Side-chain edits in a minibinder against a Gag P30 domain protein

A tryptophan, with a tyrosine one helical turn away, marks a mostly helical site on the target, a core shell protein Gag P30 domain-containing protein from Neognathae. A 64-residue minibinder faces it with two helices. Every structure and binding outcome here is computed, not measured.

Target sequence: MAPLREAVGPQGDRVMVKVPFSPNDLMIWKQSAGSYREDPDRTARVVKMVIKTQNPDWNDLQVLLDTLMDSTEKEMVLRAMTEKAGEMIRLRVADGTRNELVPREDPEWDPNTARGHQALKEYQELLIEGVRTGIPKTVNWSKLYSVKQEKNESPSAFLERLKETARRYTSLEVEGEAGRLQLALIFMGQSQEDIRKKLQKLEGEDTRNLEKLLEVAWKVYNNREKESVRKQQASMLAVLQQAVGRGNGRGRARGRGGFGRGRGGGQVRLGYDQCALCKNKGHWKNECPLNSGIGIPRQFGNSTAEVAQALVMGEYQNQS

Starting binder: GKEEDKKRDLREMLLLLRRMSNAFVEPFEEALDEGDKEDMIELIEAFGRIFSFLFKMMKKTVKS

Modelled complex:
Amino acid sequence: MAPLREAVGPQGDRVMVKVPFSPNDLMIWKQSAGSYREDPDRTARVVKMVIKTQNPDWNDLQVLLDTLMDSTEKEMVLRAMTEKAGEMIRLRVADGTRNELVPREDPEWDPNTARGHQALKEYQELLIEGVRTGIPKTVNWSKLYSVKQEKNESPSAFLERLKETARRYTSLEVEGEAGRLQLALIFMGQSQEDIRKKLQKLEGEDTRNLEKLLEVAWKVYNNREKESVRKQQASMLAVLQQAVGRGNGRGRARGRGGFGRGRGGGQVRLGYDQCALCKNKGHWKNECPLNSGIGIPRQFGNSTAEVAQALVMGEYQNQS
Amino acid sequence: GKEEDKKRDLREMLLLLRRMSNAFVEPFEEALDEGDKEDMIELIEAFGRIFSFLFKMMKKTVKS
Repeated sequence: MAPLREAVGPQGDRVMVKVPFSPNDLMIWKQSAGSYREDPDRTARVVKMVIKTQNPDWNDLQVLLDTLMDSTEKEMVLRAMTEKAGEMIRLRVADGTRNELVPREDPEWDPNTARGHQALKEYQELLIEGVRTGIPKTVNWSKLYSVKQEKNESPSAFLERLKETARRYTSLEVEGEAGRLQLALIFMGQSQEDIRKKLQKLEGEDTRNLEKLLEVAWKVYNNREKESVRKQQASMLAVLQQAVGRGNGRGRARGRGGFGRGRGGGQVRLGYDQCALCKNKGHWKNECPLNSGIGIPRQFGNSTAEVAQALVMGEYQNQS
Repeated sequence: GKEEDKKRDLREMLLLLRRMSNAFVEPFEEALDEGDKEDMIELIEAFGRIFSFLFKMMKKTVKS
């Protein structure tokens, strides 16, 4: 059952009628949302889904918020909505006053008028954003700047982990122009050493272009496999030659690890965000893939050339 | 590009510099207070690499 539904009026026209929330739906949504304070994004997803599927009016939205959160949390959401409304008015994206956009008392918007329909829709959009932002993130830019590419992590997987860290711990718009520049800087500085050395040679506009950075990084990453195979073959030949020629021992031992830096030269890392369990960076102990069989979250997606090409093609063409 | 584009780019880089500096100072002070030399060195190296690229980009933008 949905709060507002399109129906056929007495003259065959479209009209909106109110259908109340069912108590059972409210309980399901509350369980789906969980604690607002513990996971604001989950609650925001439930609110967004309810708005899109139920088209609730102002009163229904108050009932929804009262169901999903406590009064302190609701006040934080309402304040965030009011702040956003003020910003929209200053930018001339919306007309009116903050109280007209985010009324604290029933505004009695008539969904069958253009004005009432628009006012309700605007309130709904403000509410979704207000739920998402009502509880301040624990902002920690240092977590973003300390993300390092792991030894066997593909360039595309590394970039996605940077984006996820930025979304989780910062206010950075990862798809915006400034966000892409910041990601480019971190990508160039925190890639594995062999990739970093190649990226340092880029000049001009290429140093700002995530597509180009990924292209160069992928070439180096892909070449590691060929280089590893070649070195294994050379090492096996050296062992065979030494066994035949009785040239054994110390010469081969000295050559054992001196040039495997990109593959076996991973540094011991003691970062503030270093996982105590696996010693890798970019997650805490409770997020470690070793810590309960929870796999790597699927939001990192494919870590292969397919992800790199989709990212490169989409981002490059949309931004230039 | 245009001179206005160059100025806008430089201003954005200054904002990044300010943000990155703040992101360095706080965890470095914590590591300093705890006597964690390995963490201090790691922070210096990480931010040194990132700052180096930022300054390189700023210099090229000024010269362009």

Each mutant is made from, and compared with, the parent, meaning the best design so far. All edits are in the binder.

1. Problem: Does M20F, in helix 1, leave affinity intact? Solution: No, predicted affinity drops, and the parent stays. Methionine rests against target Y145, whereas the mutant cannot be placed reliably. A rigid ring may fit poorly where a flexible chain can adapt.

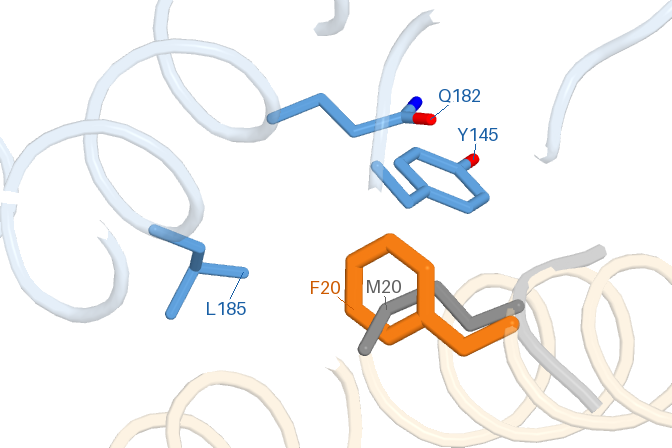
M20F, with the old side chain in gray, the new one in orange and target Y145, Q182 and L185 in blue. These views use one predicted model apiece and draw its polar contacts as dashes; some don't hold up in repeat predictions, and the text doesn't count them.

2. Problem: Are E38V, D39Y and E42W together, in helix 2, an improvement or a regression? Solution: A large regression in predicted binding, so none is kept. Of the original residues, only E42 has a steady partner, forming a salt bridge with target K148. The mutant has no dependable binding mode. Losing that bridge or adding bulk could be responsible, but the edits cannot be separated.

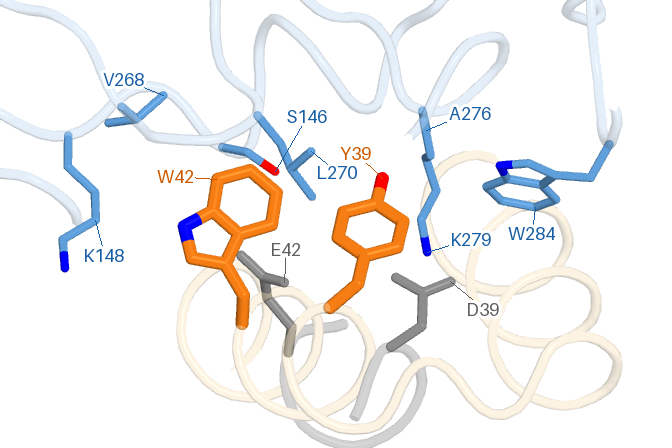
E42W and D39Y, with target residues including S146 and K148.

3. Problem: How would E12L, L16F and A23Q, in helix 1, change engagement with the target? Solution: They strengthen predicted engagement, and this mutant becomes the parent. E12L removes a negative charge near target E177 and touches target T304. F16 keeps the leucine's contacts with target L181 and Q182 and adds L311. Q23 still lies against target W141 and Y145, trading a backbone hydrogen bond to S142 for hydrogen bonds to Y145 and Q182. The binder shifts, and among other changes its R19 leaves target W141. Less repulsion and new hydrogen bonds plausibly help, though no single edit can take credit.

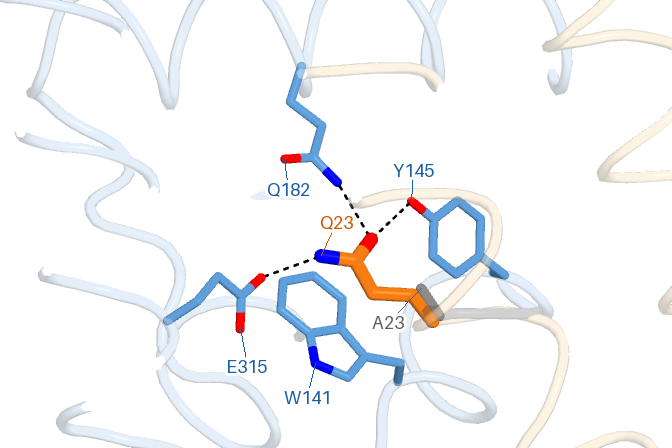
A23Q, with the old binder laid onto the new pose, and target W141, Y145 and Q182.

4. Problem: Does D5K, in helix 1, weaken or strengthen the binder's grip? Solution: Neither, the modelled grip is essentially unchanged, and D5 stays. The aspartate has no lasting target contact. In a shifted pose, lysine forms a salt bridge with target E205 but approaches the positive R208, so attraction and repulsion may cancel.

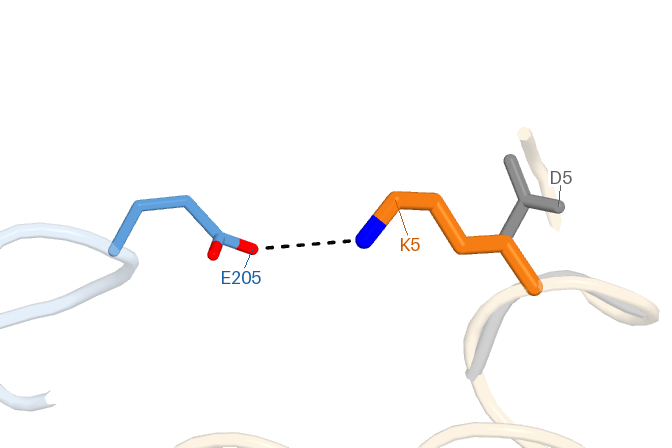
D5K, with the old binder laid onto the new pose, and target E205.

5. Problem: Does L15K, in helix 1, leave affinity intact? Solution: Yes, predicted affinity is intact, though the edit is not adopted. Leucine touches target A308 and V312, while lysine finds no consistent partner, suggesting that this hydrophobic contact contributes little.

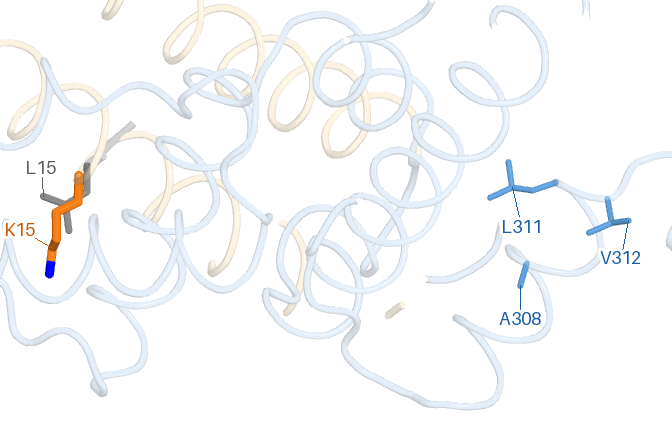
L15K, with target A308, L311 and V312.

6. Problem: Is F53W, in helix 2, an improvement or a regression? Solution: A regression in computed binding, so F53 stays. Phenylalanine nestles among target M188, G189, R196, L199 and Q200. Tryptophan loses G189 and R196, and neighboring binder L54 loses target L185. The larger ring seems to fit this hollow less well.

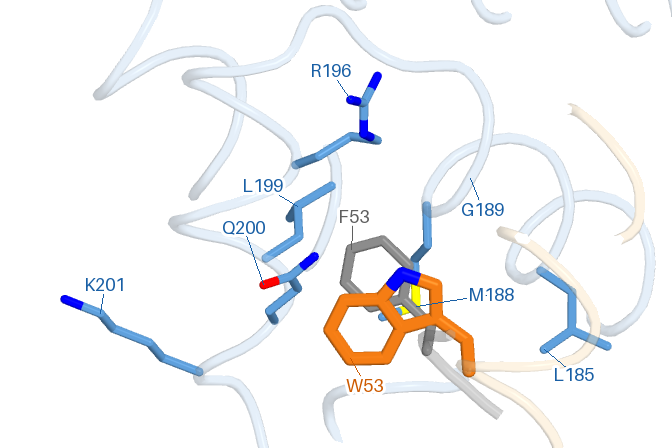
F53W, with target L185, M188, G189, R196, L199 and Q200.

7. Problem: How would L15A change engagement? Solution: It leaves predicted engagement about the same, and the parent stands. Alanine touches target L311 in place of A308 and V312. As with lysine, giving up the leucine appears to cost little.

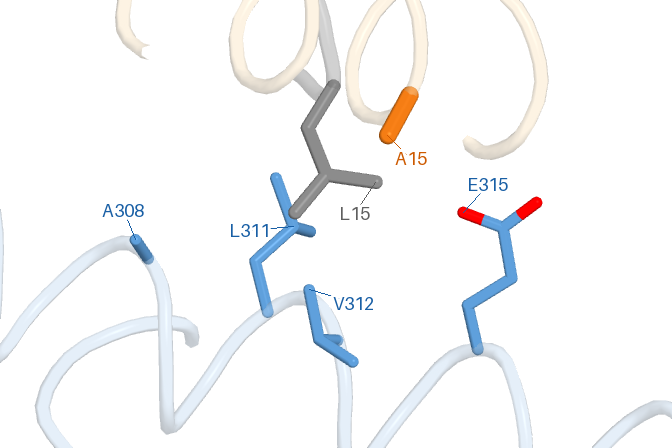
L15A, with target A308, L311 and V312.

8. Problem: Does F47E, in helix 2, weaken or strengthen the grip? Solution: It greatly weakens the predicted grip and is discarded. Phenylalanine leans on target Y145, while the mutant has no trustworthy placement. A charged carboxylate is probably a poor substitute for a ring against that tyrosine.

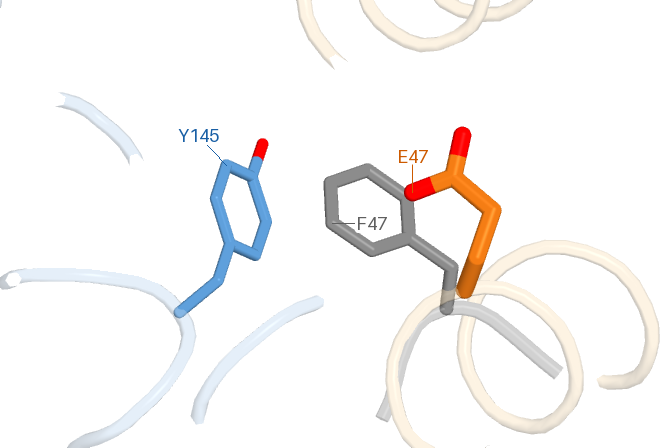
F47E, laid onto the parent's pose, with target Y145.

9. Problem: Does L54W, in helix 2, leave affinity intact? Solution: No, predicted affinity drops, and L54 remains. Leucine meets target L185. Tryptophan reaches L181 as well, but the binder moves, which suggests that accommodating the bulk costs more than the added contact returns.

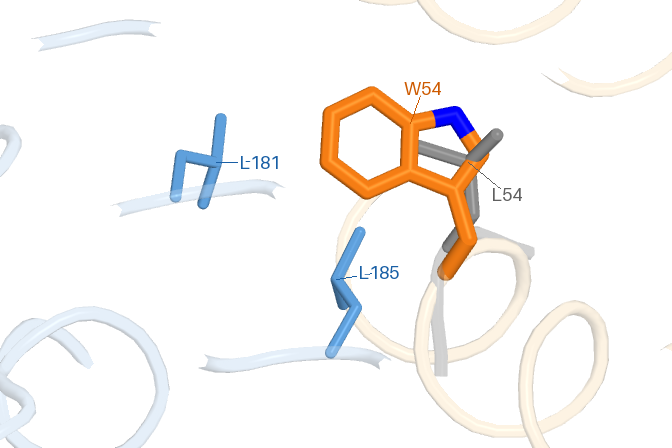
L54W, with the old binder laid onto the new pose, and target L181 and L185.

10. Problem: Is K60E, in helix 2, an improvement or a regression? Solution: An improvement in predicted binding, making this the new parent. Lysine lies against target E203 and forms a salt bridge with it. Glutamate keeps the packing, loses the bridge and hydrogen-bonds to the backbone of target G204 in the same loop. Elsewhere, binder R8 pairs with target E177, binder K56 bonds to the backbone of target L202, and binder M57 meets target L185. These gains apparently outweigh placing like charges together.

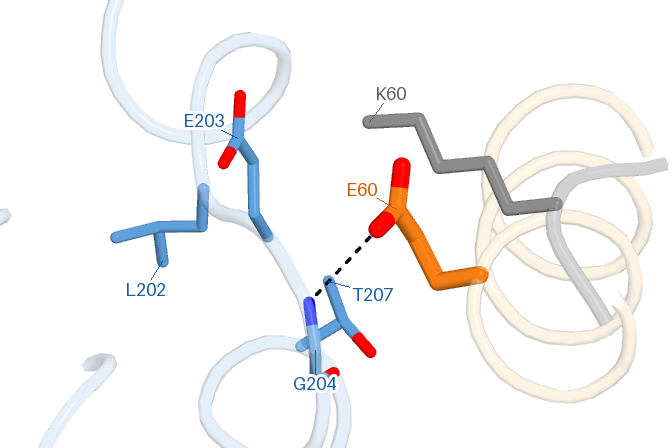
K60E, with target L202, E203, G204 and T207.

11. Problem: How would M13Q in helix 1, with E42H and F53V in helix 2, change engagement? Solution: They weaken modelled engagement and are dropped. Position 13 grazes target R208 either way, and position 42 loses a faint contact with target S146. V53 retains only target M188 from the phenylalanine's hollow. Binder L43 gains target S142, but binder R8 and L12 lose target E177 and L181, respectively. An underfilled hollow is a likely cause, although F53V is not tested alone.

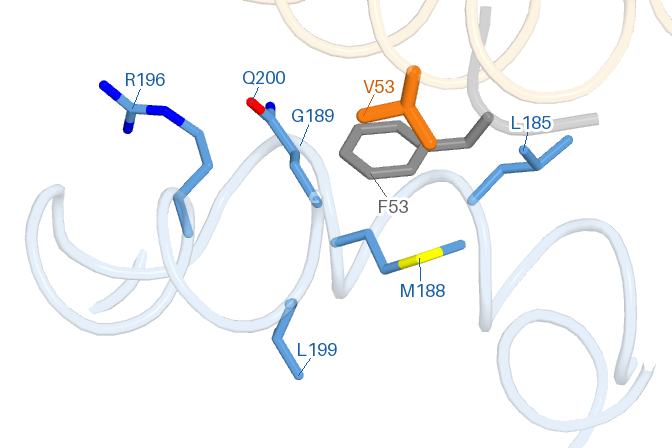
F53V, with target M188, G189, R196, L199 and Q200.

12. Problem: Does F16V, in helix 1, weaken or strengthen the grip? Solution: It greatly strengthens the predicted grip, and the mutant becomes the parent. Both side chains touch target A178, L181 and Q182, so their own contacts do not explain the gain. Nearby, binder L12 gains target E177 and A178, and binder M20 gains target Q182, while binder M57 loses target L185. The smaller valine may let helix 1 settle more snugly.

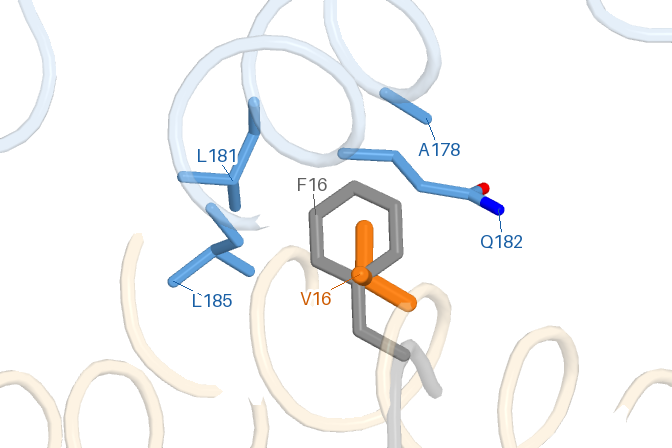
F16V, with target A178, L181, Q182 and L185.

13. Problem: Does P27I, in helix 1, leave affinity intact? Solution: Yes, computed affinity is about the same, and P27 is retained. Proline touches target S142, and isoleucine adds W141 and Y145. The extra packing brings no evident benefit, for reasons the contacts do not reveal.

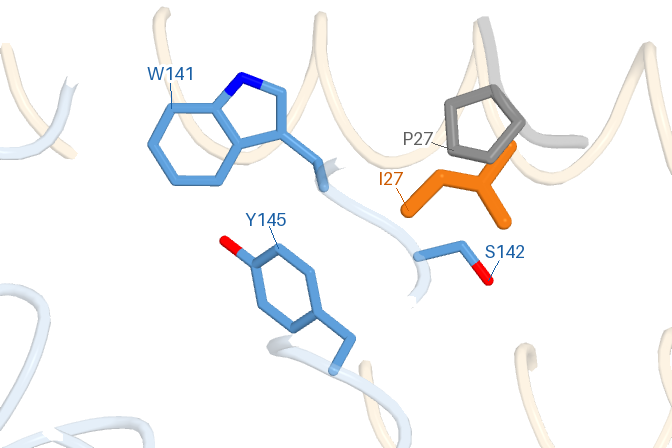
P27I, with target W141, S142 and Y145.

14. Problem: Are R8N and Q23K in helix 1, with F47Y in helix 2, an improvement or a regression? Solution: A large regression in predicted binding, so the parent stands. In the parent, R8 forms a salt bridge with target E177, Q23 hydrogen-bonds to target Y145 and Q182, and F47 rests on that same tyrosine. The mutant's position on the target is uncertain. Each edit could disturb an interaction, so none can be singled out.

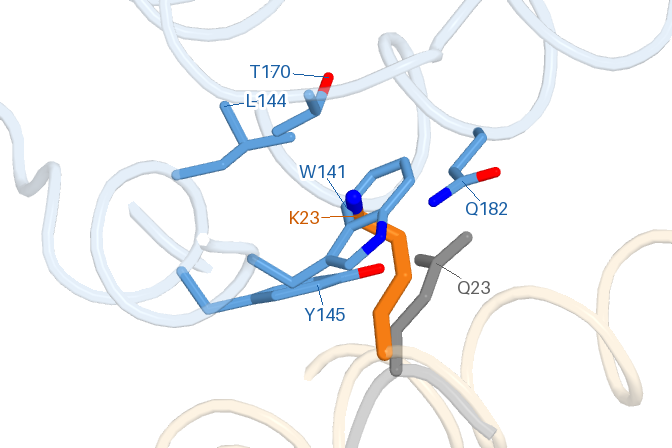
Q23K, laid onto the parent's pose, with target W141, Y145 and Q182.

The best design overall is mutant 12, which carries E12L, L16V, A23Q and K60E relative to the start. It is predicted to bind far better than the starting binder, with a confidently modelled interface.

Final binder: GKEEDKKRDLRLMLLVLRRMSNQFVEPFEEALDEGDKEDMIELIEAFGRIFSFLFKMMKETVKS

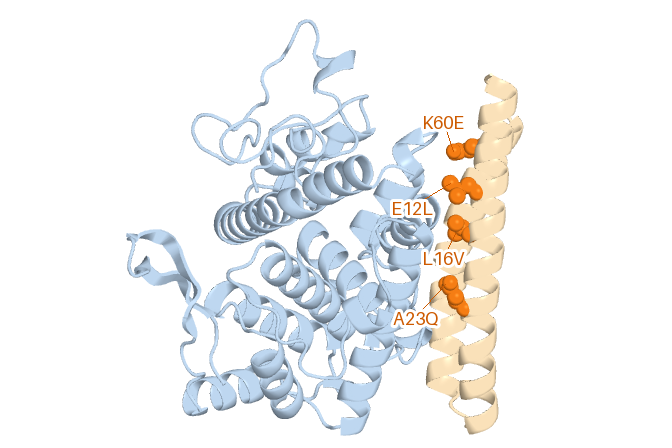
The whole final complex, with the target in pale blue, the binder in pale orange and side chains that differ from the start as orange spheres.

For this target, the predictions favor a hydrophobic center with carefully sized side chains. On helix 1, that means leucine at 12 and a compact valine at 16 against target A178 and L181, and flexible methionine at 20 against target Q182 and L185. On helix 2, it means phenylalanine at 47 against target Y145, phenylalanine at 53 between target M188 and Q200, and leucine at 54 against target L185. Binder I50 and M57 add packing but are not varied.

Around this center, the favored design places polar partners. Binder Q23 hydrogen-bonds to target Y145 and Q182, binder R49, K56 and E60 bond to the target's backbone, and binder R8 and D9 pair with target E177 and R208, respectively. Binder positions 5, 15 and 27 tolerate the edits tried. The predictions disfavor bulkier aromatics at 20, 53 and 54 and a negative charge at 47. Less certainly, because those edits come in groups, they also disfavor shrinking 53 or replacing the acidic residues at 38, 39 and 42 with hydrophobic ones.